Scientist: The starting design is a 124-residue nanobody against an ImmA/IrrE family metallo-endopeptidase from Corynebacterium.

Target: MNLTHHDGGRKGYWHPASRTISTRRGLTIAEYKSTLTHEIAHAFHGDHYCHGHYKQRQERRADKWAANLLLSPRDVEEALIFNPYPAVAAYDLEVTQHLLETWLRTNHEKITTQPH

Nanobody: QVQLVESGGGLVQAGGSLRLSCAASGRTFSDYSYGWFRQAPGKEREFVAAIRSSGGRPYYADSVKGRFTISRDNAKNTVYLQMNSLKPEDTAVYYCAATSRDYGVLYDFLYDYWGQGTQVTVSS

This is the structural model for those sequences.
């Protein structure tokens, strides 16, 4: 698997034929970690070019995979208790707000009510 | 489980005030965090204000800071939203919601119990 960088366009690309991930230059730390991990999800799942409904499913799977790799229930709970505003919590967690929200929609039950 | 009933909505002129009430039924009123959300026609539901079960300072959307105040009365099992200096942009159905969580209180999908909503209409 090859890693490279590009200017302009989307934040990241996965090129199945060459097995290459490309990330845009100038990303913030949160953007880079989230984007790189998302593209690694495509590489891990062997995703190929597709469109429409199938592309949407690949993208959702990649987001969920990346969110689960980068975020833990304890860290998310602590960040949102410290500051409930989404942009601040995402910044502190070093992920994009989009990825944090993906995690919450799919995993909020893992931040259990048990400890109360 | 918790049941929530909002009241106090209505028609008011710009610059006016309304007080919304959210009556909660249940023996564990103080164990919950409460939030107010609103939804205008054709728009997504948005956060307005929240008060955590652990106490502390309430949280507000930027669009309502300084004009709206959330409070709770444990003796009456009621949450209030005092809305001052109302604007036409505040026109919406207002919902009261409750969650046992003390984190993420700004996210509507983390709230477990919802009222039916009360209409607030602000005329110019």
């Amino acid at each position: 698997m090859n890693l490279t960088h590009h200017d302009g366009g989307r934040k990241g690309y996965w090129h199945p034929a060459s097995r290459t991930i490309s990330t845009r230059r100038g990303l913030t730390i949160a953007e880079y970690k989230s984007t790189l991990t998302h593209e690694i999800a495509h590489a891990f799942h062997g995703d190929h070019y597709c469109h429409g409904h199938y592309k949407q499913r690949q993208e959702r799977r990649a987001d969920k995979w990346a969110a689960n790799l980068l975020l833990s229930p304890r860290d998310v709970e602590e960040a949102l208790i410290f500051n409930p505003y989404p942009a601040v919590a995402a910044y502190d967690l070093e992920v994009t707000q989009h990825l944090l929200e993906t995690w919450l929609r799919t995993n909020h039950e893992k931040i259990t009510t048990q400890p109360h | 489980q918790v049941q929530l009933v909002e009241s106090g909505g209505g028609l008011v002129q710009a610059g006016g005030s309304l007080r919304l009430s959210c009556a909660a039924s249940g023996r564990t009123f103080s164990d919950y965090s409460y939030g107010w959300f609103r939804q205008a026609p054709g728009k997504e539901r948005e956060f307005v204000a929240a008060i955590r079960s652990s106490g502390g300072r309430p949280y507000y959307a930027d669009s309502v800071k300084g004009r709206f105040t959330i409070s709770r009365d444990n003796a009456k099992n009621t949450v209030y939203l005092q809305m001052n200096s109302l604007k036409p942009e505040d026109t919406a159905v207002y919902y009261c919601a409750a969650t046992s969580r003390d984190y993420g209180v700004l996210y509507d999908f983390l709230y477990d119990y919802w009222g039916q909503g009360t209409q607030v209409t602000v005329s110019s």

Numbering each chain sequentially, how does the binder sit?

Colleague: Mostly through CDR3. Binder Tyr103 lies against target Glu77, Leu80, Ile81 and Ile111, while binder Leu106, Tyr107, Phe109 and Leu110 cover the target's Pro84–Pro86 stretch and Glu101–His108 helix. CDR2 contributes Arg52 and Tyr59. All structures and outcomes here are computed predictions, with nothing measured in a lab.

Scientist: True or false: Y103F binds about as well as its parent, the best design so far.

Colleague: False; it is predicted to bind worse. Binder Tyr103 loses only its hydroxyl, yet the nanobody can no longer be placed reliably. That hydroxyl may suit a site that includes charged target Glu77.

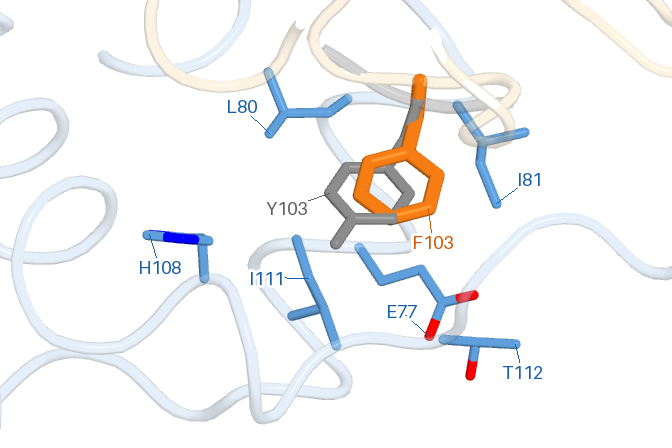
Y103F is shown by target Glu77, Leu80, Ile81 and Ile111, with the old side chain gray, the new orange and target residues blue. Here and below, any dashes link polar atoms that lie close in one sampled model; the text goes by what most predictions agree on, which may be fewer bonds.

Scientist: How do you rate Y107S?

Colleague: Harmful, the prediction says. Binder Tyr107 rests on target Pro86, Glu101 and Leu104. Serine is probably too small and polar to cover them, though its placement is uncertain.

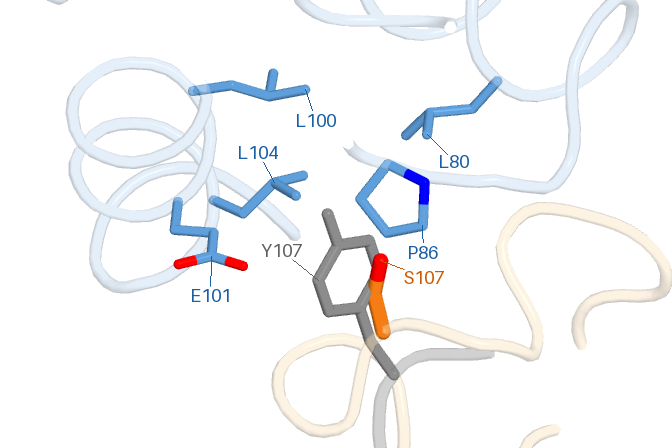
Y107S is shown by target Pro86, Glu101 and Leu104.

Scientist: Before I order G104I+Y107R, does it hurt binding?

Colleague: Yes, predicted binding suffers greatly. Binder Gly104 only grazes target Leu80, and isoleucine there could strain the loop. Arginine puts a charge where the binder's Tyr107 ring meets nonpolar surface. With the pose unresolved, either could be responsible.

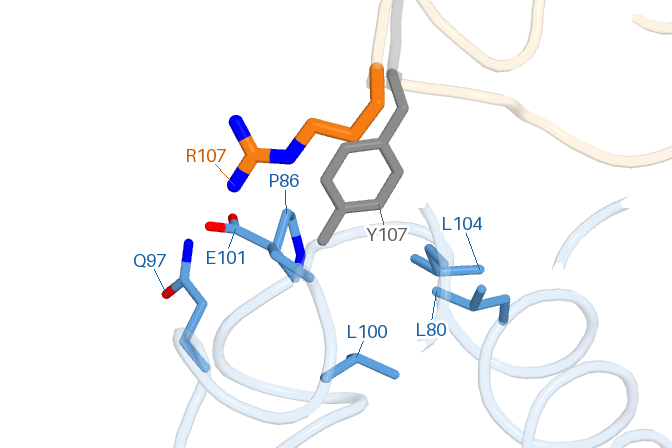
Y107R is overlaid on the parent's pose by target Pro86, Glu101 and Leu104.

Scientist: I'm considering L106I+F109W. Better or worse than the parent?

Colleague: Far worse, as modelled. Binder Leu106 touches target Pro84 and Tyr85, and binder Phe109 touches target Leu104 and Arg105. Both replacements stay hydrophobic, so altered branching or extra bulk may be the trouble, but no dependable structure shows which.

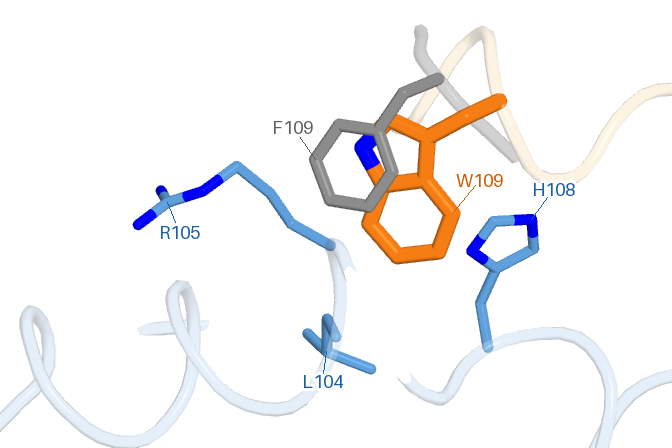
F109W is shown by target Leu104, Arg105 and His108.

Scientist: Does F109Y+L110Q improve or worsen binding?

Colleague: It worsens predicted binding sharply, leaving the pose unclear. Binder Phe109 and Leu110 lie along the target helix, the leucine against His108. Both mutations add polar groups, which may be costly to bury there.

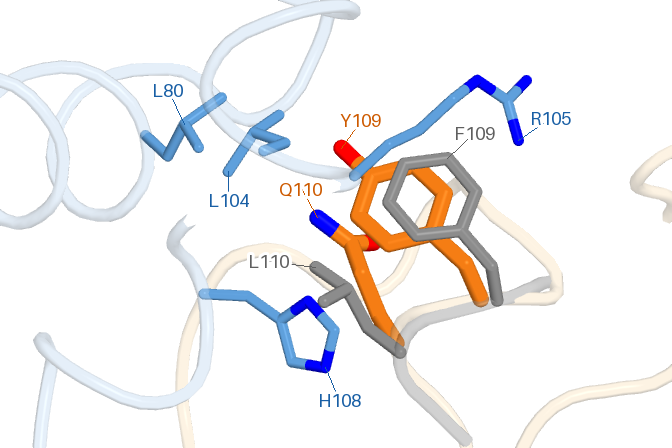
F109Y+L110Q is overlaid on the parent's pose by target Leu104, Arg105 and His108.

Scientist: R52S and the parent bind about equally. True or false?

Colleague: False; expect weaker binding. Binder Arg52 hydrogen-bonds to the backbone of target Leu80 and Ile81 and leans on the latter. Serine presumably cannot reach that far, and the variant has no clear placement.

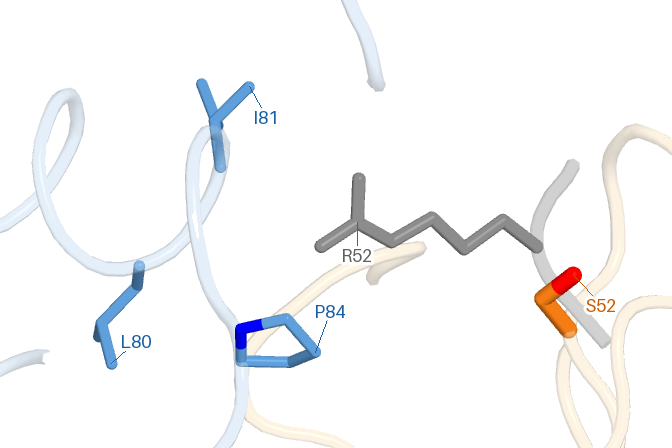
R52S is shown by target Leu80, Ile81 and Pro84.

Scientist: Rate S53R+R57N+L106F.

Colleague: Harmful, by prediction, so the starting design remains the parent. Binder Ser53 and Arg57 make no consistent target contact, which casts suspicion on the bulkier ring replacing Leu106 beside target Pro84 and Tyr85. Three mutations and an uncertain pose leave that unproven.

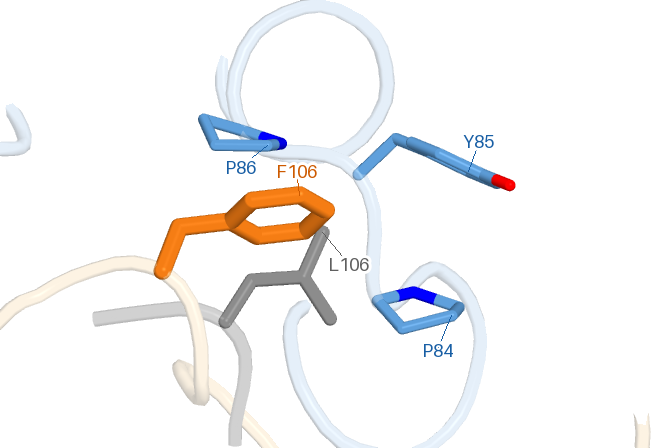
L106F is shown by target Pro84, Tyr85 and Pro86.

Scientist: Before F109I goes on the order sheet, does it hurt?

Colleague: No, it helps predicted binding greatly and becomes the parent. Isoleucine keeps the contact with target Leu104 but drops Arg105. Elsewhere, binder Arg101 gains hydrogen bonds to the backbone of target His108 and Thr112, binder Asp102 meets target Pro115, and binder Arg52 lets go. The smaller side chain may let CDR3 settle toward the target's C-terminal loop.

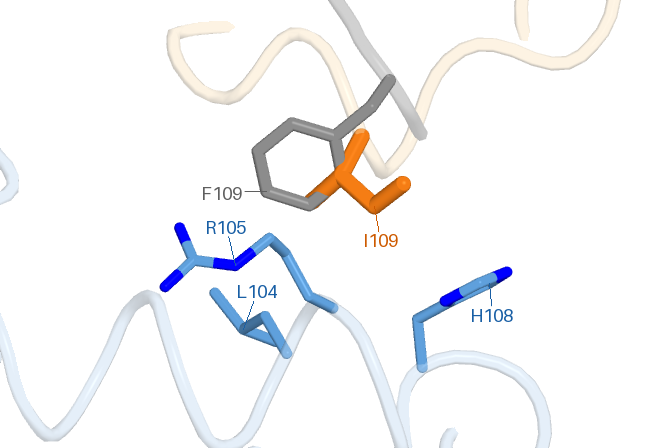
F109I is shown by target Leu104, Arg105 and His108.

Scientist: I'm weighing L106Q. Does it bind better or worse than this parent?

Colleague: Worse; computed binding drops steeply, and no trustworthy pose emerges. In the parent, binder Leu106 sits against target Tyr85 and Pro86. Those rings probably favor a hydrocarbon neighbor over a polar amide.

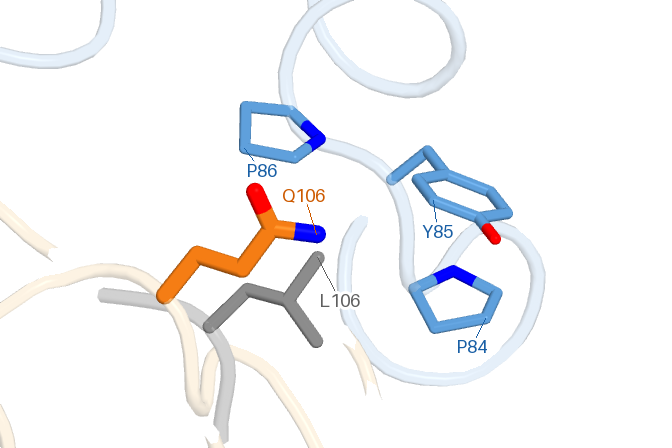
L106Q is shown by target Pro84, Tyr85 and Pro86.

Scientist: Can you tell me whether D102T+Y107L improves or worsens binding?

Colleague: It improves predicted binding, and both mutations carry forward. Binder Asp102 touches target Pro115 and bonds to the His116 backbone, whereas threonine only brushes target Thr113 and Pro115. Binder Tyr107 meets target Leu80, Pro86 and Leu104, whereas leucine meets Pro86 and Glu101. Binder Arg101 also gains packing and a hydrogen bond with target Ile111. Neither mutation earns sole credit, but position 107 apparently needs no ring.

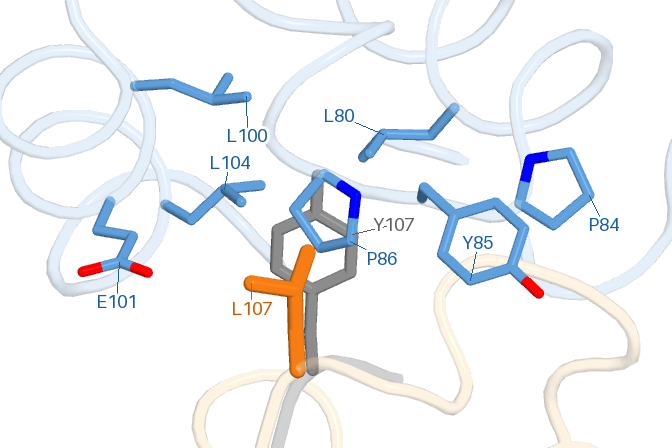
Y107L is shown by target Leu80, Pro86, Glu101 and Leu104.

Scientist: Claim: R52K+S100Q+R101Y binds about as well as the parent.

Colleague: False; it is predicted to bind better, and becomes the parent. Binder position 52 has no steady contact either way. Binder Gln100 rests on target Thr113, which serine only skims. Binder Tyr101 retains arginine's packing against target Ile111 and Thr113 and its bond to the His108 backbone, but loses the bonds to Ile111 and Thr112. Meanwhile, binder Thr102 pairs backbone to backbone with target Thr113 and touches Gln114. That closer fit may explain the gain, though no mutation is isolated.

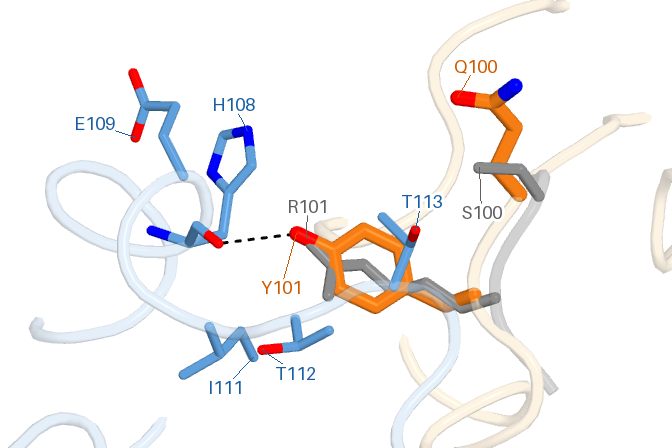
S100Q+R101Y is shown by target His108, Ile111, Thr112 and Thr113.

Scientist: What rating does Y103Q+L107N get?

Colleague: Very harmful, as computed, with no reliable pose. Binder Tyr103 now bridges target Glu77, Leu80 and Ile81 and the loop from Ile111 to Pro115, bonding to the Thr112 backbone. Binder Leu107 covers target Leu80, Pro86 and Glu101. The two amides probably give up much of that nonpolar burial.

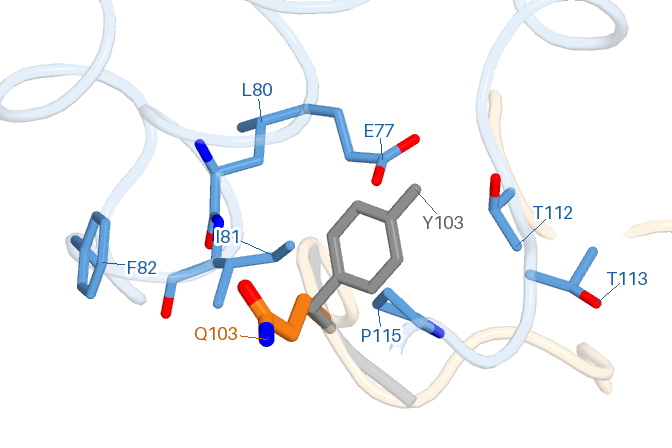
Y103Q is overlaid on the parent's pose by target Glu77, Leu80, Ile81 and Pro115.

Scientist: Before I order Y103I, does it hurt binding?

Colleague: Yes, modelled binding suffers. Isoleucine still reaches target Glu77, Leu80, Ile81 and Pro115, but loses Ile111, Thr112 and Thr113, hydrogen bond included. Binder Gln100 and Tyr101 gain contacts that apparently cannot compensate. Hydrophobicity without tyrosine's reach seems insufficient.

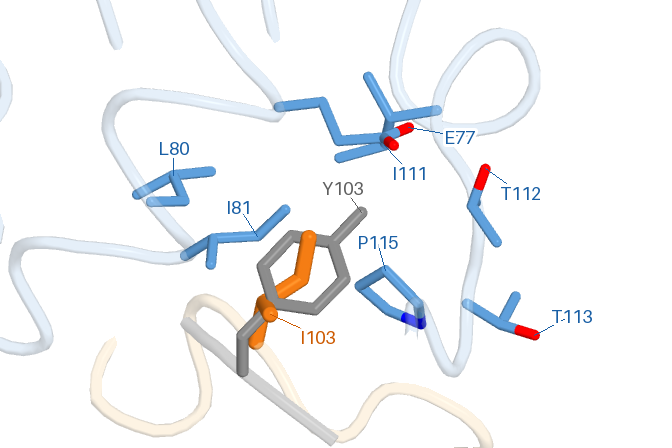
Y103I is shown by target Leu80, Ile81, Ile111 and Thr112.

Scientist: I'm deciding on Y101H. Better or worse?

Colleague: Neither; predicted binding is about the same, so the parent stays. Histidine keeps the packing against target Ile111 and Thr113, while the hydrogen bond moves from the target's His108 backbone to that of Thr112. Either polar ring seems to serve.

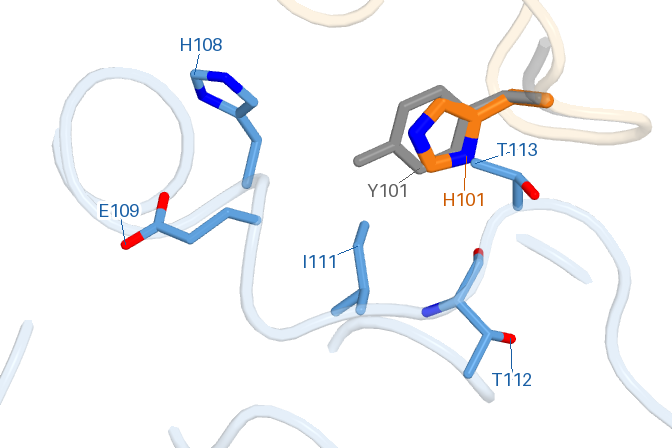
Y101H is shown by target His108, Ile111, Thr112 and Thr113.

Scientist: Does Y103F+I109V improve binding or worsen it?

Colleague: It worsens it greatly in the prediction. Binder Phe103 keeps most of tyrosine's packing but loses target Glu77 and the bond to Thr112. Binder Ile109 spans target Glu101, Leu104 and Arg105 in this parent, while valine reaches only Leu104. The earlier Y103F trial implicates the missing hydroxyl, but the shorter valine may contribute too.

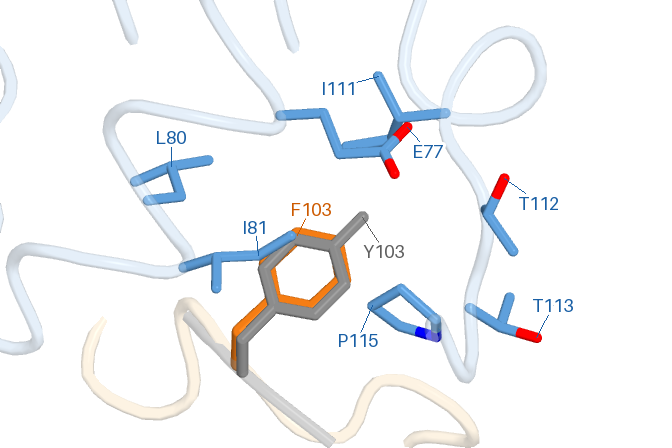
Y103F is shown by target Glu77, Ile81, Thr112 and Pro115.

Scientist: True or false: T102L+I109F and the parent bind about equally.

Colleague: False; it is predicted to bind far worse. Binder Leu102 still touches target Gln114 but loses threonine's hydrogen bonds to Thr113. Binder Phe109 meets the same residues as isoleucine. Despite new contacts elsewhere, binder Tyr103 loses target Thr113 and Pro115, and binder Leu107 loses target Leu80. Either larger side chain might be displacing CDR3.

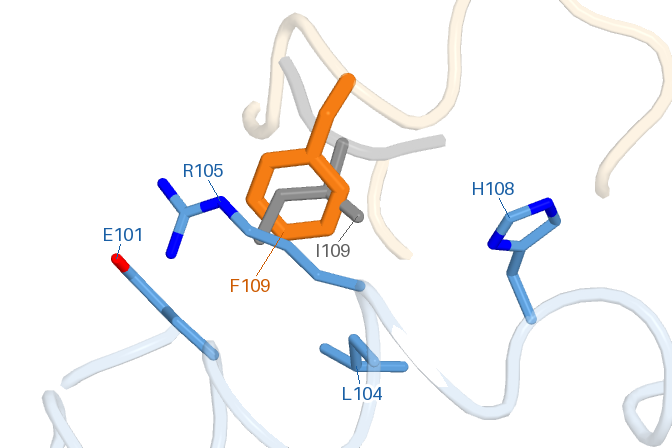
I109F is shown by target Glu101, Leu104, Arg105 and His108.

Scientist: Which design is best overall?

Colleague: The one carrying R52K+S100Q+R101Y+D102T+Y107L+F109I. It is predicted to bind far better than the start, with a confidently modelled interface.

Its sequence: QVQLVESGGGLVQAGGSLRLSCAASGRTFSDYSYGWFRQAPGKEREFVAAIKSSGGRPYYADSVKGRFTISRDNAKNTVYLQMNSLKPEDTAVYYCAATQYTYGVLLDILYDYWGQGTQVTVSS

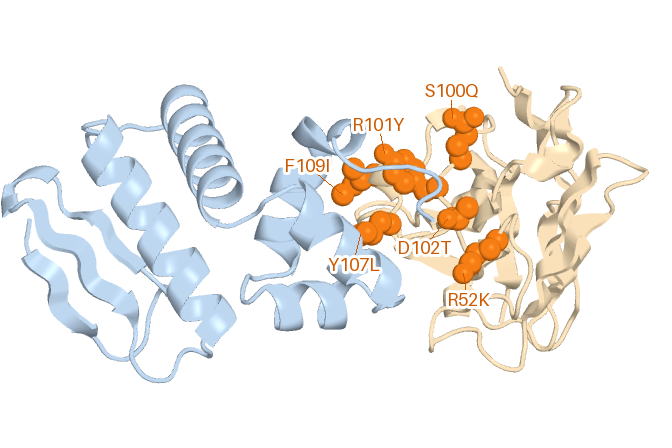
The final complex is shown with the target pale blue, the binder pale orange and side chains that differ from the start as orange spheres.

Scientist: So what does this target want from a binder?

Colleague: The predictions favor a CDR3 that joins the target's helices to its C-terminal loop. Tyrosine at binder position 103 is central, offering a ring for packing and a hydroxyl for hydrogen bonding. Beside it, they favor a polar ring at 101, with binder Gln100 and Thr102 along target Thr113, although those two are never tested alone.

They also favor medium aliphatic side chains: leucines at binder 106 and 107 around target Pro86, isoleucine at 109 against target Leu104, and probably leucine at 110 against target His108. Binder Arg52 seems to matter only in the starting pose. Going by these predictions, avoid replacing binder Tyr103, putting small polar or charged residues at the aliphatic positions, or placing an aromatic ring at 109.